# Sequence Edits in a Nanobody against S23 Ribosomal Protein

The target is S23 ribosomal protein from the PVC group of bacteria, possibly one domain of it. Numbering is sequential along each chain shown.

Target sequence: MTQGYRQLEVWKQGKQIAVQIYRITNGPPWDRDWGLRDQVRRAAVSIPSNIGEGDARGSNRDSIRFFRIALGSLAELETQLEIAQEIGYLPPDQLRQLAVDLQLLGARLGALIRSRSDT

Starting nanobody: EVQLQASGGGLVQPGGSLRLSCAASGILSRFFDISWYRQAPGKQREVVATILKSDRTLYQDSVEGRFTISRDMAKNTVYLQMNSLKPEDTAVYFCNAFDVEEDGAEYWGQGTQVTVSS

Computed backbone of the complex, before any changes:
Amino acid sequence: MTQGYRQLEVWKQGKQIAVQIYRITNGPPWDRDWGLRDQVRRAAVSIPSNIGEGDARGSNRDSIRFFRIALGSLAELETQLEIAQEIGYLPPDQLRQLAVDLQLLGARLGALIRSRSDT
Amino acid sequence: EVQLQASGGGLVQPGGSLRLSCAASGILSRFFDISWYRQAPGKQREVVATILKSDRTLYQDSVEGRFTISRDMAKNTVYLQMNSLKPEDTAVYFCNAFDVEEDGAEYWGQGTQVTVSS
Repeated sequence: MTQGYRQLEVWKQGKQIAVQIYRITNGPPWDRDWGLRDQVRRAAVSIPSNIGEGDARGSNRDSIRFFRIALGSLAELETQLEIAQEIGYLPPDQLRQLAVDLQLLGARLGALIRSRSDT
Repeated sequence: EVQLQASGGGLVQPGGSLRLSCAASGILSRFFDISWYRQAPGKQREVVATILKSDRTLYQDSVEGRFTISRDMAKNTVYLQMNSLKPEDTAVYFCNAFDVEEDGAEYWGQGTQVTVSS
């Protein structure tokens, strides 16, 4: 049970994105804006954390609820990254590359929610 | 057991074209998405292009407009047409399939090397 979610590709993808966010936000200009840095890191970590918690609870109802929370955190992260790009913290090409990773993860989570909603 | 085999790589000059193929041993329609990933030396594997069951496509920004993902359901094969190749596209390319009906299981093919050099 506690190791089952580690096999989920969506969890692996979410974790990889969170690690990348920490790498991207390490150093200037992020180290001078702890507020935004903390927010993007928190949203990024929330994605794989909620995927893992949903799967670990062992019911489709709980997994769907937590996967939807992960989708919400994904949308929050996308919003914060667009803000970061517009204020000059994030190069536009780096944002666009992250966007495809987030879009694929979102599509996969949505499909899992639909699959687990069918009885 | 699902098996994916990527092929079609090679050495090409900048500006050239290659077409990669990913042949599946099963029926493509069972997968929610099929994606091409690439991994350059010293870098993490990254998604390049995805085709969803709905035929919606997603592309990494650096390849959009140059690469086209498509599939042939009768041949159980997904293609990546790569045009206007740049040295930055040099990598091992892998195909990947995501199976929602198997609780989000993924399957990886062996890679095919693409080298863009003058």

The structures and effects described here are computed by a prediction model, not measured, and may not reflect real binding.

## L to F at position 52

The edit L to F at position 52, in CDR2, is predicted to bind more tightly than the starting design. L52 makes only slight contact with the target's A107. F52 packs against both A107 and L104 of the target. The likely reason is size: the larger aromatic side chain covers more of this nonpolar patch. The mutant becomes the incumbent, and F52 is carried forward.

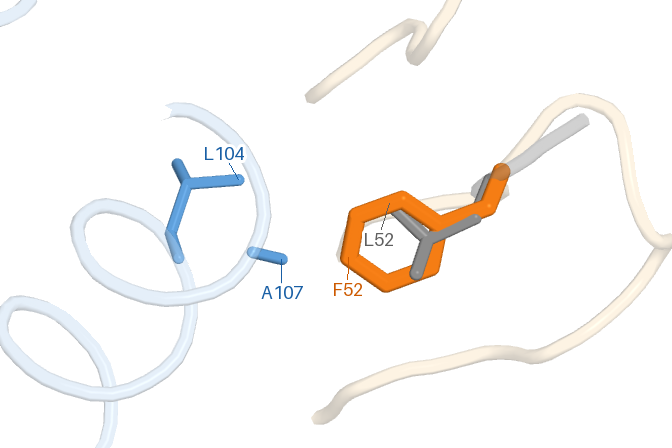
L to F at position 52, with the old side chain in gray, the new one in orange and target residues L104 and A107 in blue. Throughout, dashed lines are the polar contacts of just the one model drawn; the text goes by what most predictions agree on, which may be fewer bonds.

## L to I at position 58

Replacing L with I at position 58, also in CDR2, leaves predicted binding essentially unchanged. Either residue packs on the target's Q103 and L104. The two side chains are similar in size and equally nonpolar, which probably explains the near tie. The incumbent stays, with L58.

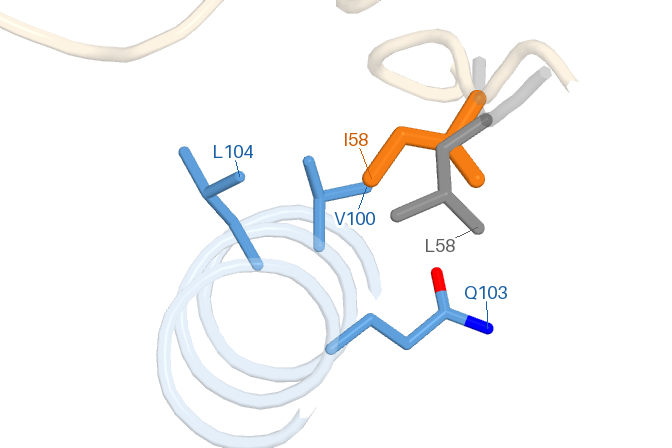
L to I at position 58, shown with target residues V100, Q103 and L104.

## R to F at position 56 and G to K at position 104

With R to F at position 56 (CDR2) and G to K at position 104 (CDR3), the double mutant is strongly disfavored by the calculation. In the incumbent, both positions lie at the edge of the contact: R56 lightly meets the target's A107, and G104 lightly meets E9 and L112. The mutant's complex is not predicted with confidence, so its new contacts cannot be read, and the contacts do not show which edit does the harm. Neither is kept.

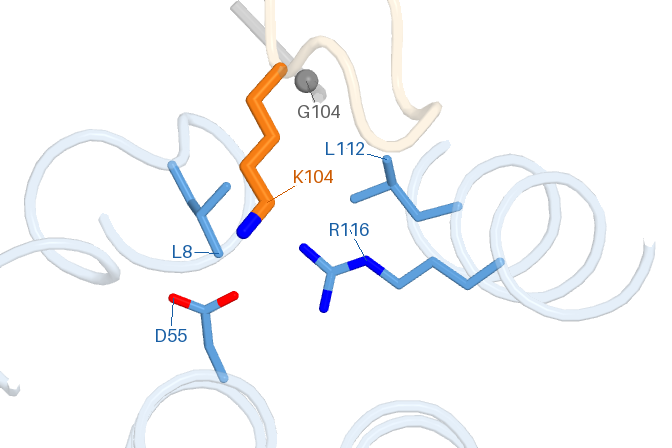
G to K at position 104, laid onto the earlier design's pose, with target residues L8, D55, L112 and R116.

## D to R at position 103 and E to D at position 106

This pair in CDR3, D to R at position 103 and E to D at position 106, is superior by the score. D103 forms a salt bridge with the target's R116 but also lies near the target's D55, a like charge. R103 gives up that salt bridge and makes light contacts with G4, L8, D55, L112 and R116. D106 behaves much as E106 did, packing on the target's E9 despite the shared negative charge. Relief of the repulsion at D55 may contribute, though the two edits are not separated. Both are carried forward in the new incumbent.

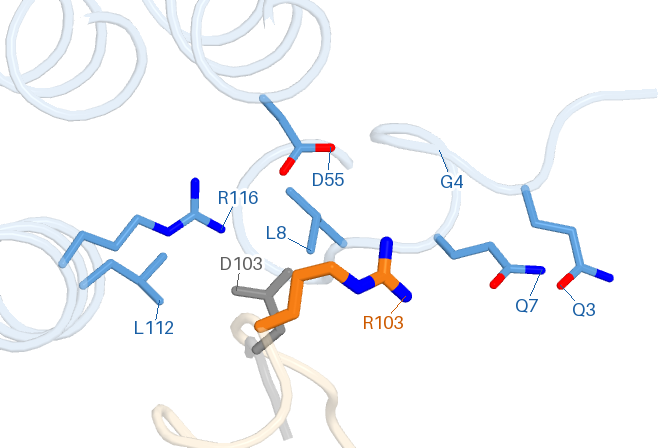
D to R at position 103, shown with target residues including L8, D55, L112 and R116.

## F to W at position 32

Changing F to W at position 32, in CDR1, is predicted to impair binding. F32 packs on the target's A107, R108 and A111, whereas W32 keeps only A111. The bulkier ring system seems to suit this spot less well than phenylalanine. The incumbent keeps F32.

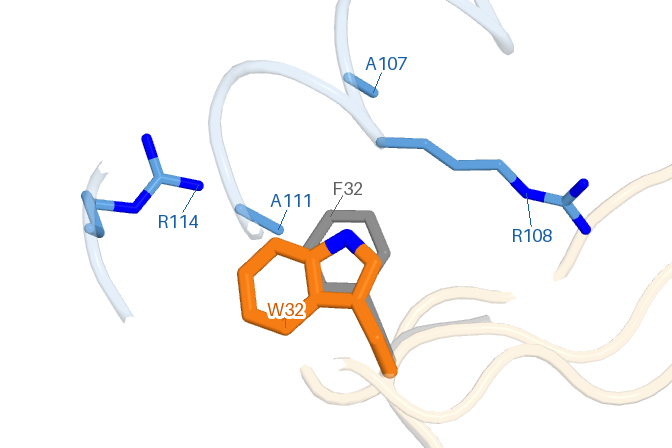
F to W at position 32, shown with target residues A107, R108, A111 and R114.

## S to Q at position 35 and R to A at position 56

The double mutant with S to Q at position 35 (CDR1) and R to A at position 56 (CDR2) is far inferior by the score. S35 lightly meets the target's L104 and R108; Q35 instead packs on L104, where the binder's V47 loses its own packing. A56 has no lasting target contact, so the light touch of R56 on A107 also goes. A plausible cost is the exchange of a nonpolar neighbor for a polar one at L104, but the edits were made together. Neither is adopted.

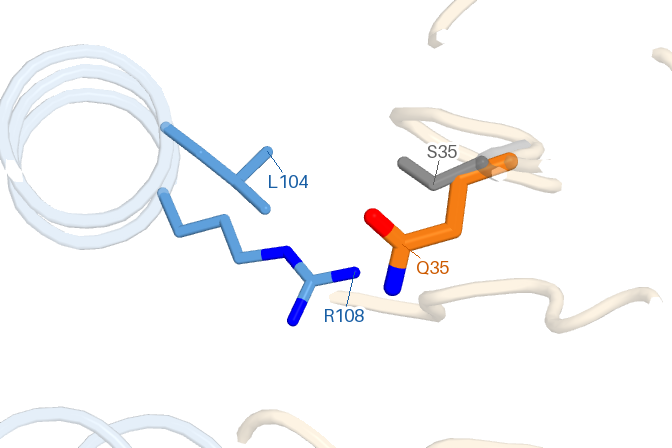
S to Q at position 35, shown with target residues L104 and R108.

## F to P at position 98 and R to V at position 103

Combining F to P at position 98 with R to V at position 103, both in CDR3, is predicted to weaken binding greatly. F98 packs on the target's V10, R108 and L112. P98 retains R108 and adds E9, but loses the two nonpolar partners. V103 packs on the target's Q7 in place of the scattered light contacts of R103. New hydrogen bonds from S35 to R108 and from E101 to S115 do not offset the losses, which include V100 packing on A111 and D106 packing on E9. Proline's smaller, non-aromatic side chain probably fills the site less well. The incumbent is unchanged.

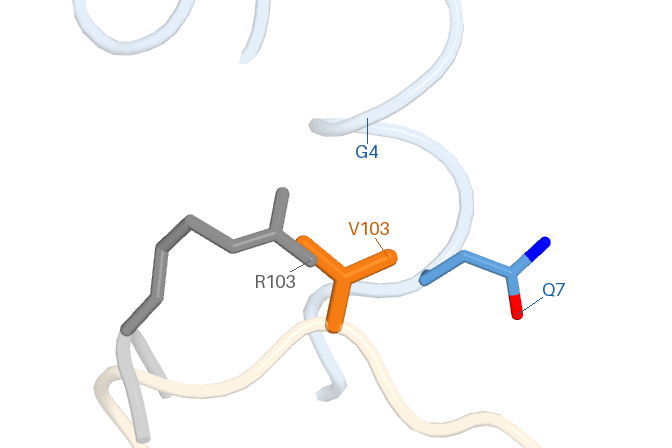
R to V at position 103, with the old binder laid onto the new pose, and target residues G4 and Q7.

## L to N at position 58 and N to T at position 96

The mutant carrying L to N at position 58 (CDR2) and N to T at position 96 (CDR3) is predicted to bind more weakly. N58 forms a hydrogen bond to the target's Q103 but gives up the packing of L58 on V100 and L104. T96 touches the target's R108 only lightly, without the hydrogen bond made by N96. Polar N58 is likely a poorer match for the nonpolar neighbors, though the share of each edit is unknown. L58 and N96 remain.

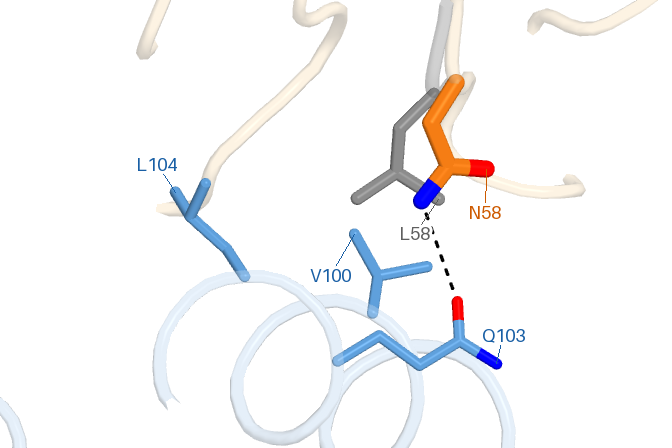
L to N at position 58, shown with target residues V100, Q103 and L104.

## F to Y at position 32 and D to I at position 33

With F to Y at position 32 and D to I at position 33, neighbors in CDR1, predicted binding falls sharply. Y32 loses the packing on the target's A107, R108 and A111 and only lightly meets R114. I33 packs on A107 and R108, but it is uncharged and cannot replace the salt bridge from D33 to R108, a probable part of the cost. F52 and L58 also lose contact with the target's L104, while R103 gains packing on L8. Both edits are dropped.

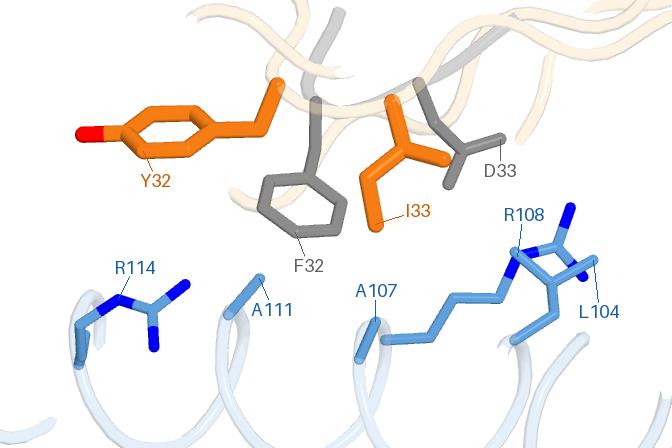
F to Y at position 32 and D to I at position 33, shown with target residues L104, A107, R108, A111 and R114.

## V to A at position 100 and E to G at position 102

The CDR3 pair V to A at position 100 and E to G at position 102 is favored by the calculation. V100 packs on the target's A111 and L112. A100 keeps A111, loses L112 and gains a hydrogen bond from its backbone to S115. Position 102 has no lasting target contact before or after. Elsewhere, R103 now hydrogen-bonds to the target's N60. The smaller side chain at position 100 may allow a closer approach, but the gain cannot be assigned to either edit. Both enter the new incumbent.

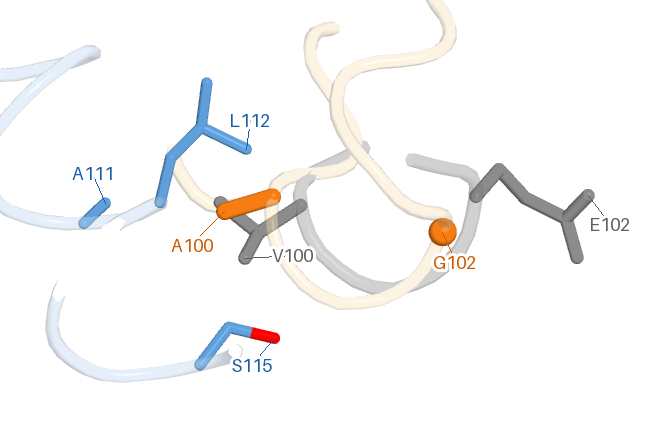
V to A at position 100 and E to G at position 102, shown with target residues A111, L112 and S115.

## D to Y at position 33 and Y to R at position 59

Joining D to Y at position 33 (CDR1) with Y to R at position 59 (CDR2) gives a mutant far inferior to the incumbent by the score. Y33 packs on the target's R108 and A111 but lacks the negative charge behind D33's salt bridge to R108, which may account for some of the loss. Position 59 meets the target's V100 only lightly in either form. The whole binder also shifts: F32 leaves A107 and R108 for R114 and S115, and L58 loses V100. The incumbent stands.

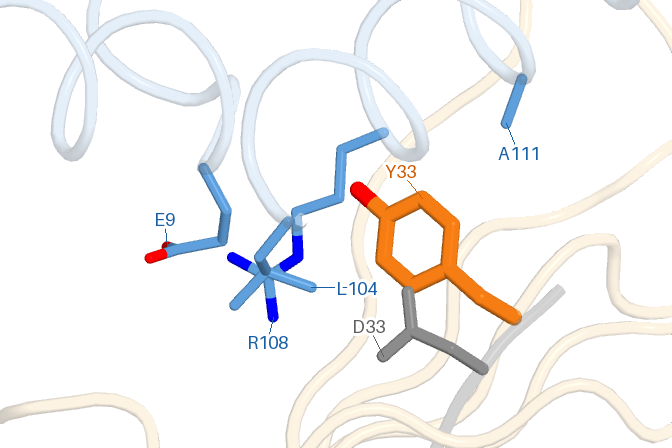
D to Y at position 33, shown with target residues E9, L104, R108 and A111.

## F to I at position 32 and Y to S at position 59

The edits F to I at position 32 and Y to S at position 59 together are predicted to impair binding. I32 holds only A111 of the three target residues that F32 packs on, probably because it is smaller and not aromatic. S59, like Y59, makes light contact with V100. R103 swaps its hydrogen bond to the target's N60 for a salt bridge with D55 and contacts with G4, yet this does not rescue the mutant. F32 and Y59 stay.

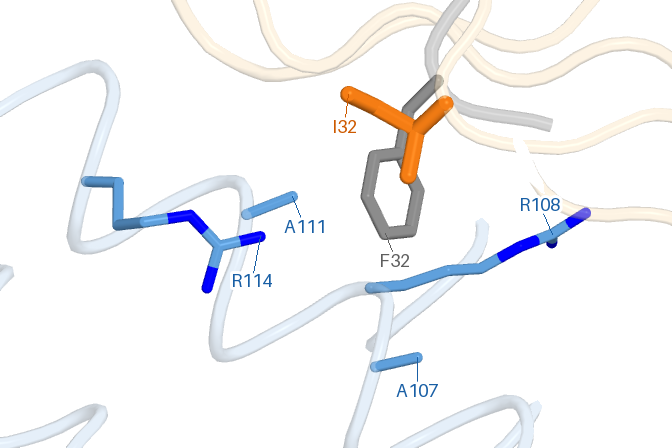
F to I at position 32, shown with target residues A107, R108, A111 and R114.

## N to E at position 96 and F to N at position 98

Placing E at position 96 instead of N, and N at position 98 instead of F, is strongly disfavored by the calculation. E96 loses the hydrogen bond to the target's R108 and sits near E9, a like charge. N98 packs on E9 alone, without V10, R108 or L112. E101 gains a salt bridge with the target's R116, but A100 loses both its packing on A111 and its backbone hydrogen bond to S115. A small polar side chain at position 98 is a likely mismatch with V10 and L112. Neither edit is kept.

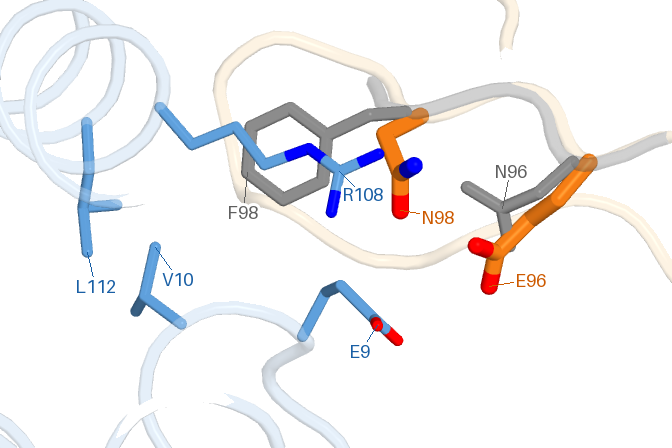
N to E at position 96 and F to N at position 98, shown with target residues E9, V10, R108 and L112.

## F to W at position 98 and G to E at position 104

For F to W at position 98 together with G to E at position 104, the prediction is much weaker binding. W98 packs on the target's R108 but not on V10 or L112, and E104 makes only light contact with Q7 and E9. The binder shifts, and F32 loses its packing on A107, R108 and A111. Tryptophan's extra bulk may be hard to place here, although G104E could also drive the shift. The incumbent is retained.

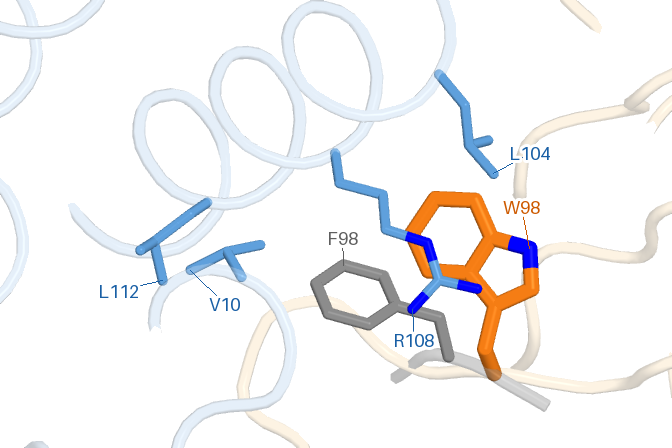
F to W at position 98, shown with target residues V10, L104, R108 and L112.

## N to W at position 96

On its own, N to W at position 96 is inferior by the score. W96 packs on the target's E9 and R108, but the hydrogen bond from N96 to R108 is gone. S35 forms one to R108 instead, while R103 loses its backbone hydrogen bond to R116. The large, mostly nonpolar side chain seems a poor substitute beside these charged residues. N96 remains.

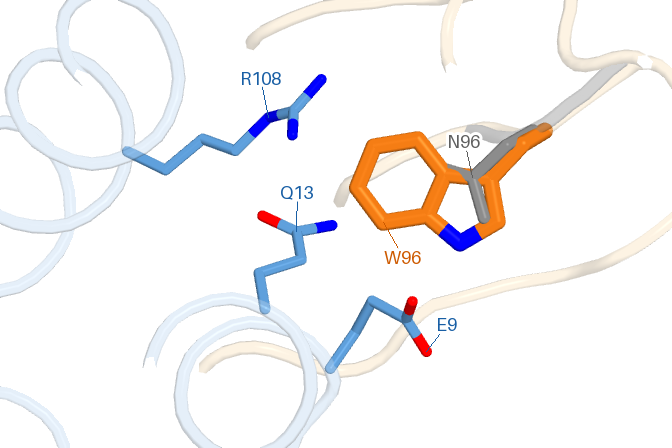
N to W at position 96, shown with target residues E9, Q13 and R108.

## F to L at position 52 and R to D at position 103

Returning two positions to their starting residues, F to L at position 52 and R to D at position 103, is predicted to weaken binding. L52 has no lasting target contact, whereas F52 packs on L104 and A107. D103 recovers the salt bridge with the target's R116 but again lies near D55, and the hydrogen bond to N60 is lost. The smaller L52 probably covers less of the nonpolar patch. F52 and R103 are kept.

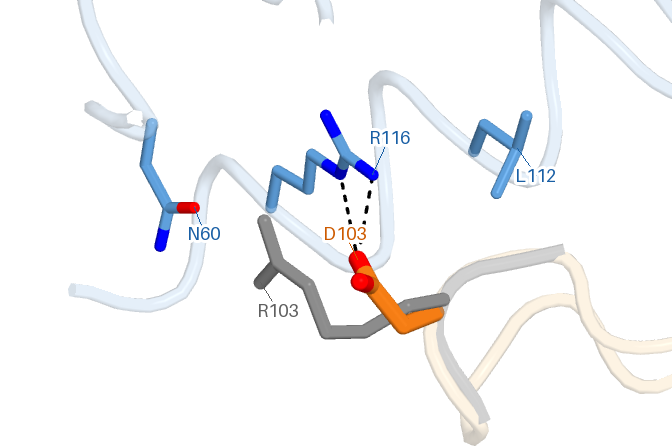
R to D at position 103, shown with target residues N60, L112 and R116.

## N to D at position 96 and E to Y at position 101

The last pair, N to D at position 96 and E to Y at position 101, is far inferior by the score. In the incumbent, N96 hydrogen-bonds to the target's R108 and E101 lightly meets S115. The mutant's complex is not predicted with confidence, so the contacts offer no explanation. The incumbent is unchanged.

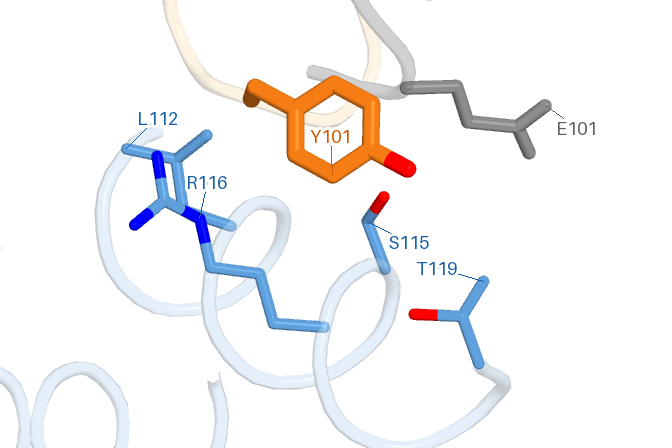
E to Y at position 101, laid onto the earlier design's pose, with target residues L112, S115, R116 and T119.

## Final design

The overall best is the mutant carrying F52, A100, G102, R103 and D106, predicted to bind far more tightly than the starting design.

Final nanobody: EVQLQASGGGLVQPGGSLRLSCAASGILSRFFDISWYRQAPGKQREVVATIFKSDRTLYQDSVEGRFTISRDMAKNTVYLQMNSLKPEDTAVYFCNAFDAEGRGADYWGQGTQVTVSS

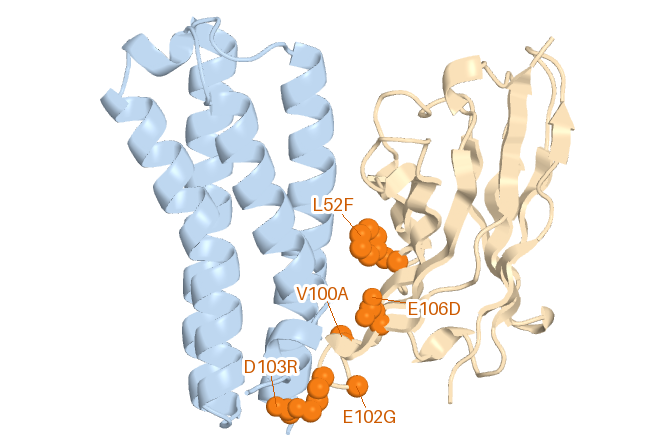
The whole final complex, with the target in pale blue, the binder in pale orange and the side chains that differ from the start as orange spheres.

## What this target wants from a binder

The predictions favor nonpolar side chains against the target's helical surface around V100, L104, A107 and A111. Phenylalanine suits position 52, as the single edit shows, and leucine or isoleucine serves about equally at position 58. Phenylalanine is also preferred at position 32: tryptophan is worse alone, and tyrosine and isoleucine do poorly in pairs. At position 98, phenylalanine reaches V10, R108 and L112; proline, asparagine and tryptophan all lose V10 and L112, though each was tested with a second edit.

The target's R108 favors polar or acidic partners in specific places. Aspartate at position 33 supplies a salt bridge, and both uncharged replacements fare much worse in pairs. Asparagine at position 96 supplies a hydrogen bond; tryptophan is worse alone, and threonine, glutamate and aspartate are worse in combination. D61, never edited, holds a salt bridge with the target's R96.

Arginine at position 103 and alanine at position 100 belong to favored pairs, so their individual value is less certain. The predictions advise against an acid at position 103 near D55, bulk or charge at position 104, and glutamine at position 35, with the caution that all of these were tested only alongside other edits.